# Fitting a nanobody to a bacterial UPF0235 protein

A phenylalanine at the end of a helix, flanked by a tyrosine and a glycine, marks the modelled binding site on our target, the bacterial UPF0235 protein UX07_C0004G0031. Nothing here rests on measurement; every structure and effect is predicted.

Target sequence: MTKICLKVKPGARKNQVIKKEDGSFAVSVTAPPKKGKANKAVIRLLTDYFGIAKSKIRVISGATSKNKIAEVSDA

Starting nanobody: QVQLVESGGGLVRTGGSLRLSCAASGSTSGIAGFKWYRQAPGLQREWIATIFRDGNTKYASSVEGRFTGSRENEETVYLYLNNLEPEDTAVYYCEVYVLSLGRSYWGQGTQVTVSS

Backbone model:
């Protein structure tokens, strides 16, 4: 299990994942910050970024915050 | 540390087919999925396919229906390029992200050239 720090920008012009120098990820999603839509889009982008199944990623902290922690399983 | 080597590129006529391969070596147990990109002269590198750790695949709309990815094993994937057109001319790269190492690794690329 690996924990990753995310800084999320909902309602962005494009979907984007950028790994930052400090090891955190800047995640922009076009989805609005509403009814879990941004969180769902964030998980989808991370599955594409890492090439792992959606079931291997979940937000464990900051569900309503732009600063989130996700847990990634490589099992 | 992970090394990636792409191969299988070459010169092919319009409508032709190629099979690219990406072979990983080194500390490969932490590899999640494989991603394929291409870069045509003067253009930005473009994502074209992901071969997920579980064997599922996803494609960019520009290649869906023509390109097929498959996983041979944990260290080797293929990309089958069918119905190639001159616009597919590019250097094709594979990339992996290794979660345990916190970084990406890239191959050096393999050139695909499609002539009319």
């Amino acid at each position: 299990m690996t924990k990753i720090c995310l800084k999320v920008k909902p309602g962005a012009r494009k979907n984007q994942v950028i790994k930052k120098e400090d090891g955190s990820f800047a995640v922009s999603v076009t989805a609005p910050p509403k009814k879990g839509k941004a969180n769902k889009a964030v998980i989808r982008l991370l599955t594409d970024y890492f090439g792992i199944a959606k079931s291997k990623i979940r937000v464990i902290s900051g569900a309503t915050s732009k600063n989130k922690i996700a847990e990634v399983s490589d099992a | 540390q992970v090394q990636l080597v792409e191969s299988g590129g070459g010169l092919v006529r319009t409508g032709g087919s190629l099979r690219l391969s990406c072979a990983a070596s080194g500390s490969t147990s932490g590899i999640a999925g494989f991603k394929w990109y291409r870069q045509a002269p003067g253009l930005q590198r473009e994502w074209i396919a992901t071969i997920f750790r579980d064997g599922n695949t996803k494609y960019a709309s520009s290649v869906e229906g023509r390109f097929t990815g498959s996983r041979e094993n944990e260290e080797t994937v293929y990309l089958y390029l069918n119905n190639l057109e001159p616009e597919d001319t590019a250097v094709y790269y594979c990339e992996v992200y290794v979660l345990s190492l916190g970084r990406s690794y890239w191959g050096q690329g393999t050139q695909v050239t499609v002539s009319s």

Numbering runs sequentially along each chain and follows no antibody scheme. Each design alters the current lead, the best so far, beginning with the starting nanobody. All three of its binding loops, CDR1, CDR2 and CDR3, reach the target around that phenylalanine, F50.

## CDR3 and the aromatic patch

Would Y97F with L99V be a step backward for this binder? Yes, predicted binding worsens. In CDR3, Y97 rests against target K19, F25, Y49 and F50, while L99 meets target F50 and V72. The substitutions remove only a hydroxyl and a carbon, yet the design cannot be placed reliably, so its contacts offer no explanation.

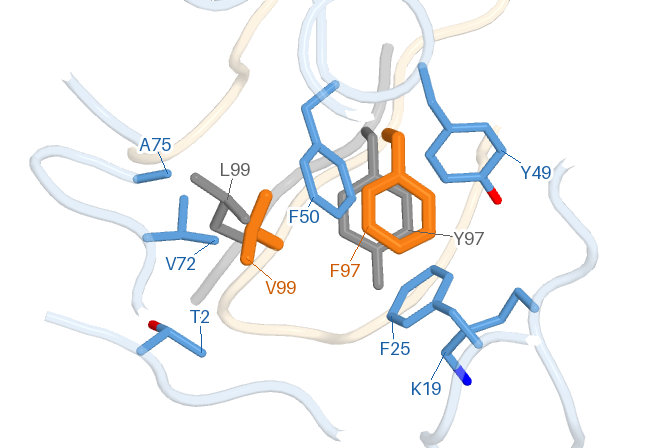
Y97F and L99V near target F25, Y49, F50 and V72, with old side chains gray, new ones orange and target residues blue. Each close-up shows one of several predicted models, with close polar atoms joined by dashes; some don't hold up in repeat predictions, and the text doesn't count them.

## CDR2 and the charged edges

Does combining F52Y, L101R and G102R lose or gain affinity? It loses predicted affinity, and its binding position is uncertain. In the current lead, CDR2's F52 lies on target D48, G51 and I52. In CDR3, L101 has no lasting contact, and the G102 backbone hydrogen-bonds to target K19. Two new arginines near that lysine could repel it.

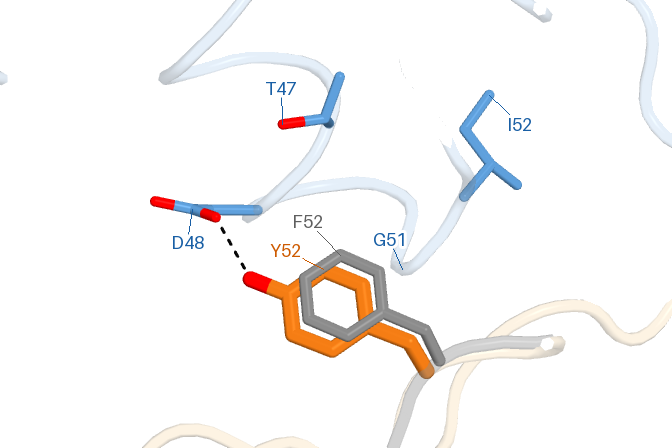
F52Y beside target T47, D48, G51 and I52.

How does a design with K58D and G102Y bind compared with the current lead? More weakly, by prediction, and in no well-defined orientation. CDR2's K58 forms a salt bridge, a pairing of opposite charges, with target D48. Aspartate would put two negative charges together, though the bulky tyrosine replacing glycine may also matter.

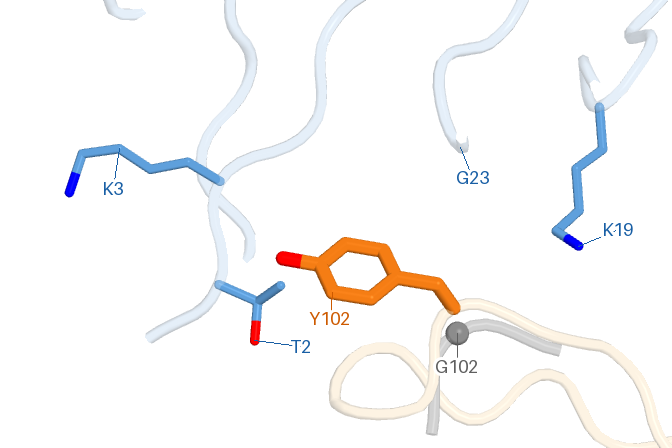
G102Y with target T2, K3, K19 and G23.

Would K58E with G102D set the binder back? Yes, computed binding worsens, leaving the new contacts unclear. Binder K58 sits near the positive target R44, so an acid might look attractive, but it sacrifices the bridge to target D48. Any attraction between binder D102 and target K19 apparently fails to compensate.

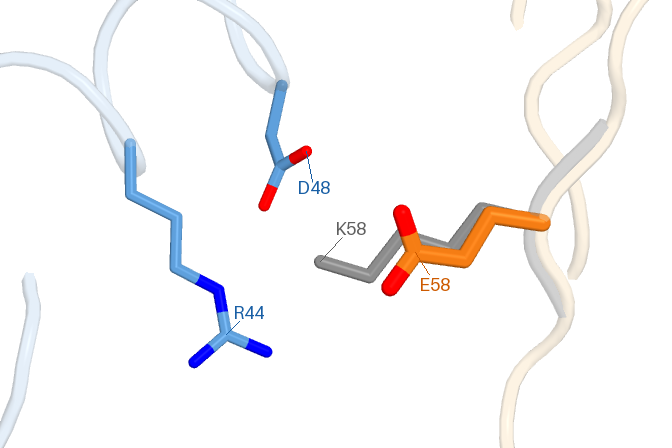
K58E laid onto the earlier pose, near target R44 and D48.

## The helix end and its surroundings

Is affinity lost or gained with G33D and Y97S? A loss is predicted, with no dependable structure. CDR1's G33 makes a backbone-to-backbone hydrogen bond with target F50, a close approach that may leave little room for aspartate. Serine also removes the binder ring that covers the aromatic patch. Either substitution could be responsible.

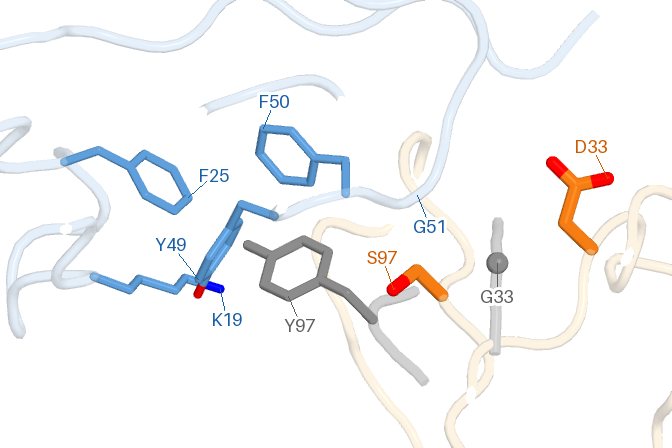
Y97S and G33D among target K19, F25, Y49, F50 and G51.

How does binding compare after L99W and S104A in CDR3? It is predicted to be about the same, so neither is kept. Tryptophan retains target F50 and V72 and adds T2, I4 and A75, while binder position 104 still has no steady partner. Binder A32 gains packing on target F50 and binder R53 a salt bridge with target D74, but binder Y97 loses target Y49. A wider footprint need not mean a better design.

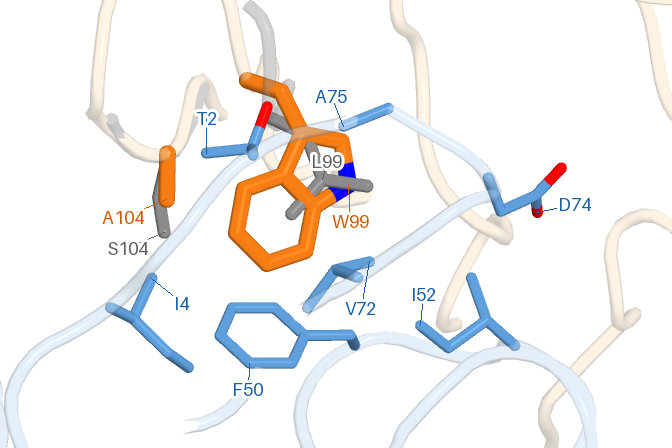
L99W and S104A with target T2, I4, F50, V72 and A75.

Would F52L with R103Y be a step backward? Yes, modelled binding worsens, and the placement becomes doubtful. Leucine lacks the flat ring that binder F52 lays over target D48, G51 and I52. CDR3's R103 only grazes target K19, making the lost ring the likelier cause, though it is not tested alone.

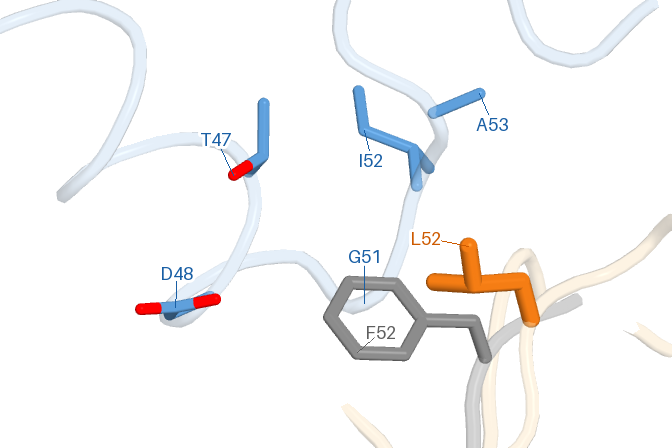
F52L beside target D48, G51, I52 and A53.

Does G33A with F52Y lose or gain affinity? It loses computed affinity, and no clear complex emerges. Both additions are small: a methyl where the binder backbone meets target F50, and a hydroxyl on the ring beside target D48. Even alanine can crowd a space suited to glycine, but this pair cannot establish that.

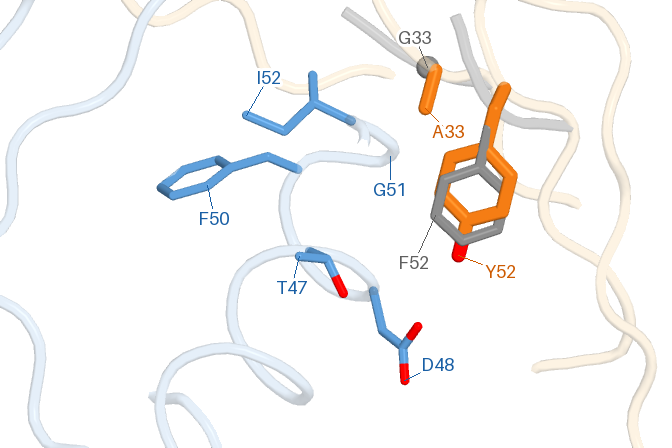
F52Y and G33A laid onto the earlier pose, near target D48, F50, G51 and I52.

How does a design carrying G33R, F52Y and R53V bind? More weakly than the current lead, in a prediction that leaves its geometry unsettled. CDR2's R53 hydrogen-bonds backbone to backbone with target G51, and through its side chain to the target D74 backbone. Valine cannot make the latter bond, and arginine at binder position 33 may crowd the helix end.

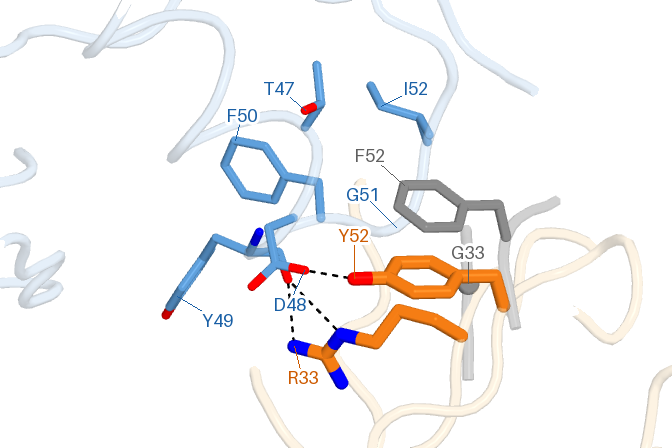
F52Y and G33R with target D48, Y49, F50, G51 and I52.

Would T50P with G102A cost the binder ground? Yes, predicted binding worsens, without a trustworthy arrangement to inspect. CDR2's T50 merely brushes target D48 and G51, but proline restricts the backbone and removes its hydrogen-bond donor. Alanine might also reshape the CDR3 segment that bonds to target K19.

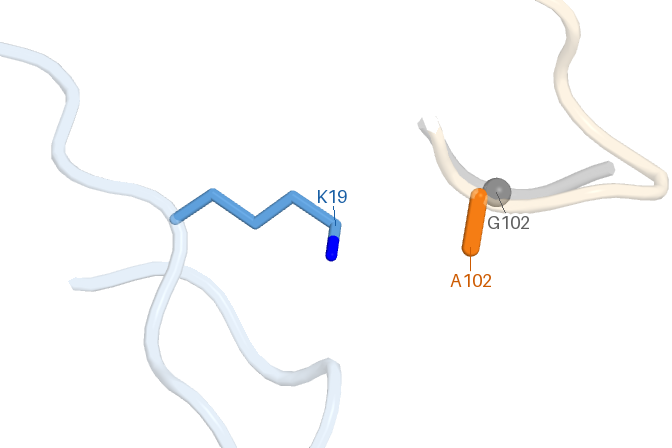
G102A beside target K19.

## Where the target's two ends meet

Does A32L with L99V lose or gain affinity? It gains a great deal of predicted affinity and becomes the current lead. CDR1's A32 only skims target F50, G51 and I52, whereas leucine settles against I52 and D74. In CDR3, valine keeps target F50 and V72 and adds T2. Leucine plausibly fills unused space, although the credit belongs to the pair.

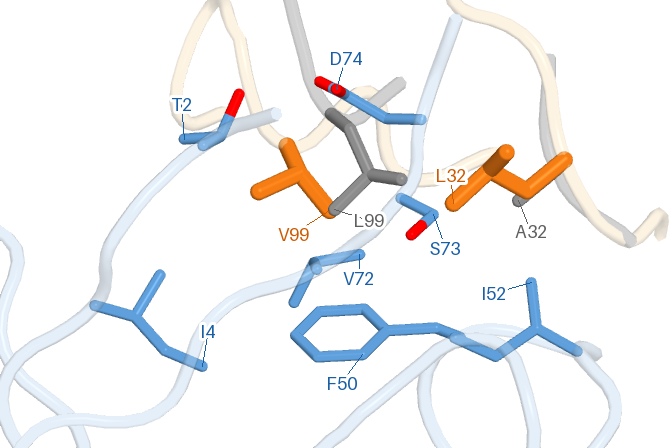
L99V and A32L with target T2, F50, I52, V72 and D74.

How does the binder fare when S100A and G102R are added? It is predicted to bind more tightly, and both are carried forward. CDR3's S100 scarcely reaches target T2 and D74, but A100 hydrogen-bonds to D74 through its backbone. Binder position 102 trades its backbone bond to target K19 for a side-chain bond to the target K3 backbone. G102R also appears in an earlier losing design, so its context seems to matter.

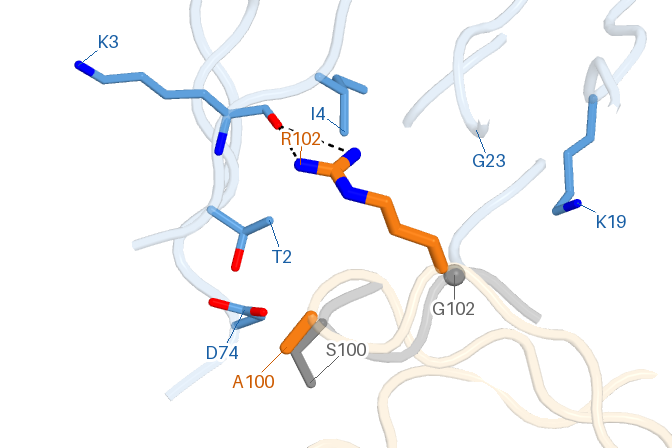
G102R and S100A near target T2, K3, K19 and D74.

## Either side of the helix end

Would F52L with Y97F be a step backward? Yes, modelled binding worsens. Leucine keeps target I52 and gains A53 but gives up D48 and G51, while binder F97 loses target K19. The backbone bonds from binder G33 and R53 to target F50 and G51 disappear. Binder K35 moves its packing from target Y49 to G51 and bonds to the D48 backbone, and binder R102 gains a backbone bond to target K19. This suggests a shifted interface whose new contacts do not repay the losses.

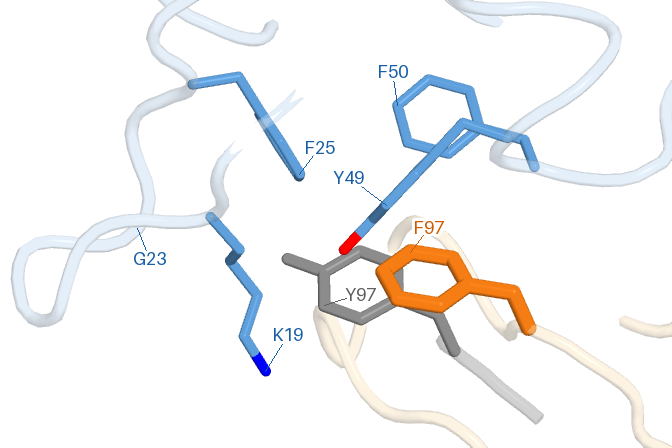
Y97F among target K19, F25, Y49 and F50.

Is affinity lost or gained with L32I and Y97E? Predicted affinity falls sharply, and the binder has no convincing placement. Glutamate replaces a ring lying against target F25, Y49 and F50 with a charge that is probably costly to bury. Isoleucine, which branches closer to the backbone than leucine, may also fit target I52 and D74 less well.

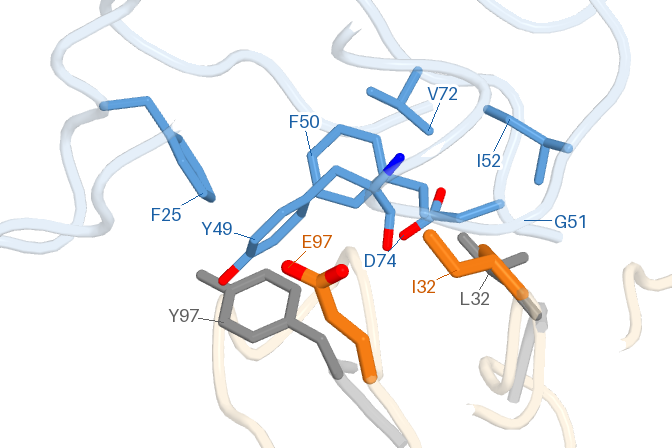
Y97E and L32I laid onto the earlier pose, near target F25, Y49, F50, I52 and D74.

How does a design with T50I and F52Y bind? Much as the current lead does, by prediction, so it is not adopted. Isoleucine turns a glancing touch on target G51 into packing. Tyrosine preserves the ring contacts with target D48, G51 and I52 and adds a hydrogen bond to D48. The contacts do not explain why these additions bring no clear gain.

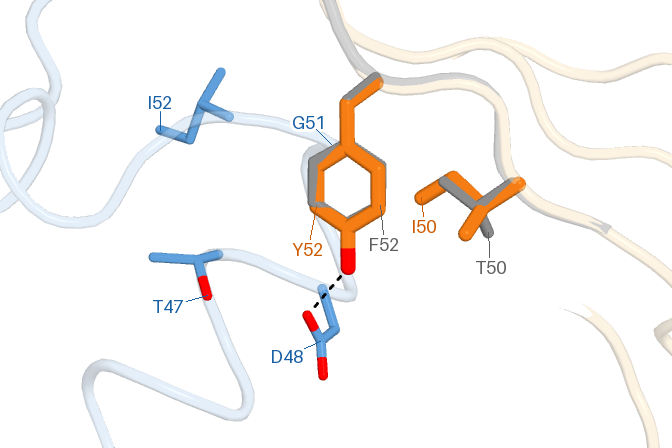
F52Y and T50I beside target T47, D48, G51 and I52.

Would T50L, K58Y and Y97E together set the binder back? Yes, computed binding worsens greatly, and the new contacts cannot be trusted. Leucine adds bulk near target G51, tyrosine removes the salt bridge to target D48, and glutamate again replaces the ring on the aromatic patch. Y97E is a recurring suspect, though never isolated.

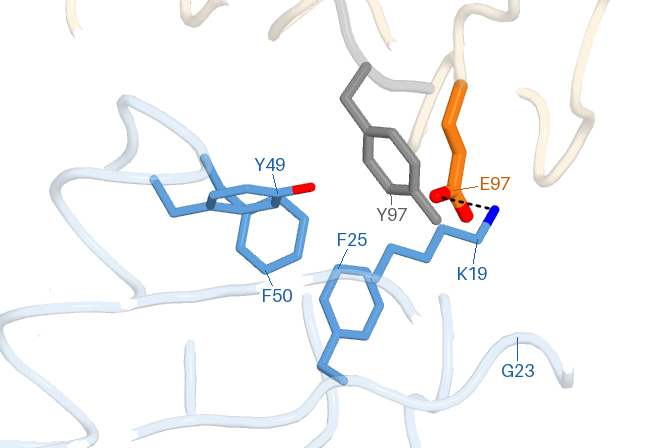
Y97E with target K19, G23, F25, Y49 and F50.

Does combining L32K, K58E and Y97K lose or gain affinity? It loses heavily in predicted affinity, with no reliable binding mode. Two of the binder's packing residues become charged, and the partner of target D48 turns negative. A positive charge may suit the aromatic patch no better than a negative one, but any of the three could contribute.

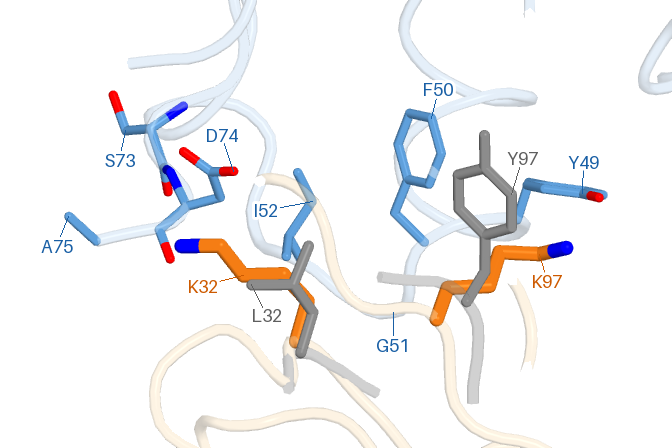
L32K and Y97K laid onto the earlier pose, near target Y49, F50, I52 and D74.

How does a design with F52Y, Y97F and V98I bind? More tightly, by prediction, and it becomes the current lead. Binder Y52 keeps its packing and hydrogen-bonds to target D48, while binder F97 retains target K19, F25, Y49 and F50 without a hydroxyl. Binder K58 stops packing against D48 but keeps the salt bridge. Binder R102 gains packing and a backbone bond with target K19, plus a bond to the target G23 backbone. CDR3 position 98 has no steady contact before or after, so any contribution is presumably indirect.

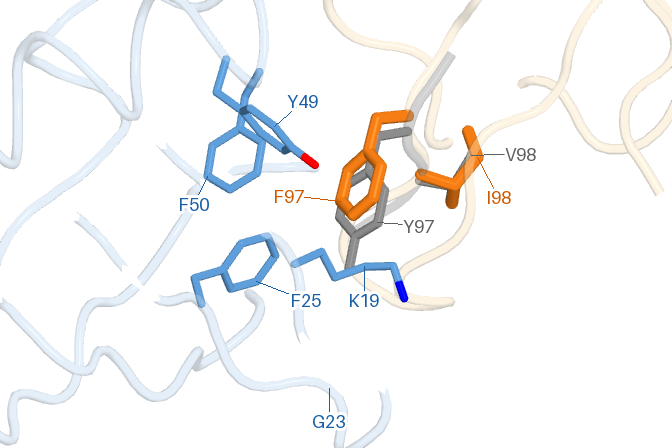
Y97F and V98I with target K19, G23, F25, Y49 and F50.

Would L32I, K35L and F97Y be a step backward? Yes, a long one in predicted binding, and the complex becomes poorly defined. Binder L32 now nestles against target F50, I52 and D74, a fit isoleucine may disturb. CDR1's K35 lies along target Y49 and hydrogen-bonds to its backbone, a bond that a leucine side chain cannot make. Since earlier leads carry Y97, the other two substitutions are the stronger suspects.

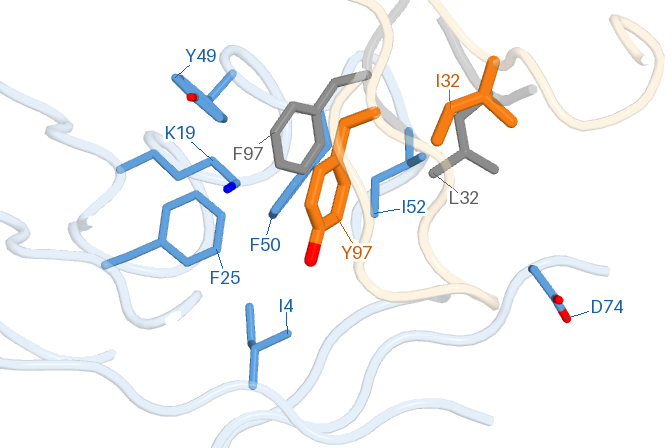
F97Y and L32I among target F25, Y49, F50, I52 and D74.

## The whole interface

The best design overall carries A32L, F52Y, Y97F, V98I, L99V, S100A and G102R. Its interface is confidently modelled, and its predicted binding is far better than the starting nanobody's.

Final sequence: QVQLVESGGGLVRTGGSLRLSCAASGSTSGILGFKWYRQAPGLQREWIATIYRDGNTKYASSVEGRFTGSRENEETVYLYLNNLEPEDTAVYYCEVFIVALRRSYWGQGTQVTVSS

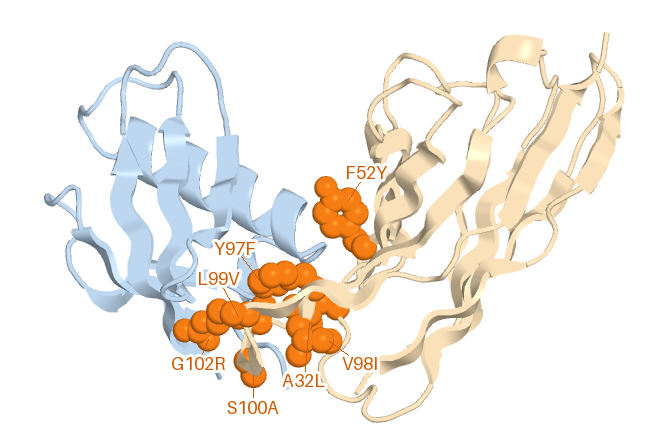
The final complex, with the target pale blue, the binder pale orange and side chains that differ from the start as orange spheres.

The predictions favor a binder that surrounds target F50 with nonpolar side chains: leucine at 32, an aromatic ring at 97 and a hydrophobic residue at 99, where valine suffices. They also favor a ring at binder position 52, with tyrosine able to hydrogen-bond to target D48.

Polar contacts frame this core. Binder G33 and R53 pair their backbones with target F50 and G51, binder K35 reaches the target Y49 backbone, and binder K58 complements target D48. Arginine at binder position 102 links target K3, K19 and G23.

Because the substitutions come in groups, these preferences remain inferences. On that footing, the predictions argue against a charge or a small polar side chain at binder position 97, anything larger than glycine at 33, leucine at 35 or 52, isoleucine or lysine at 32, and an acid at 58.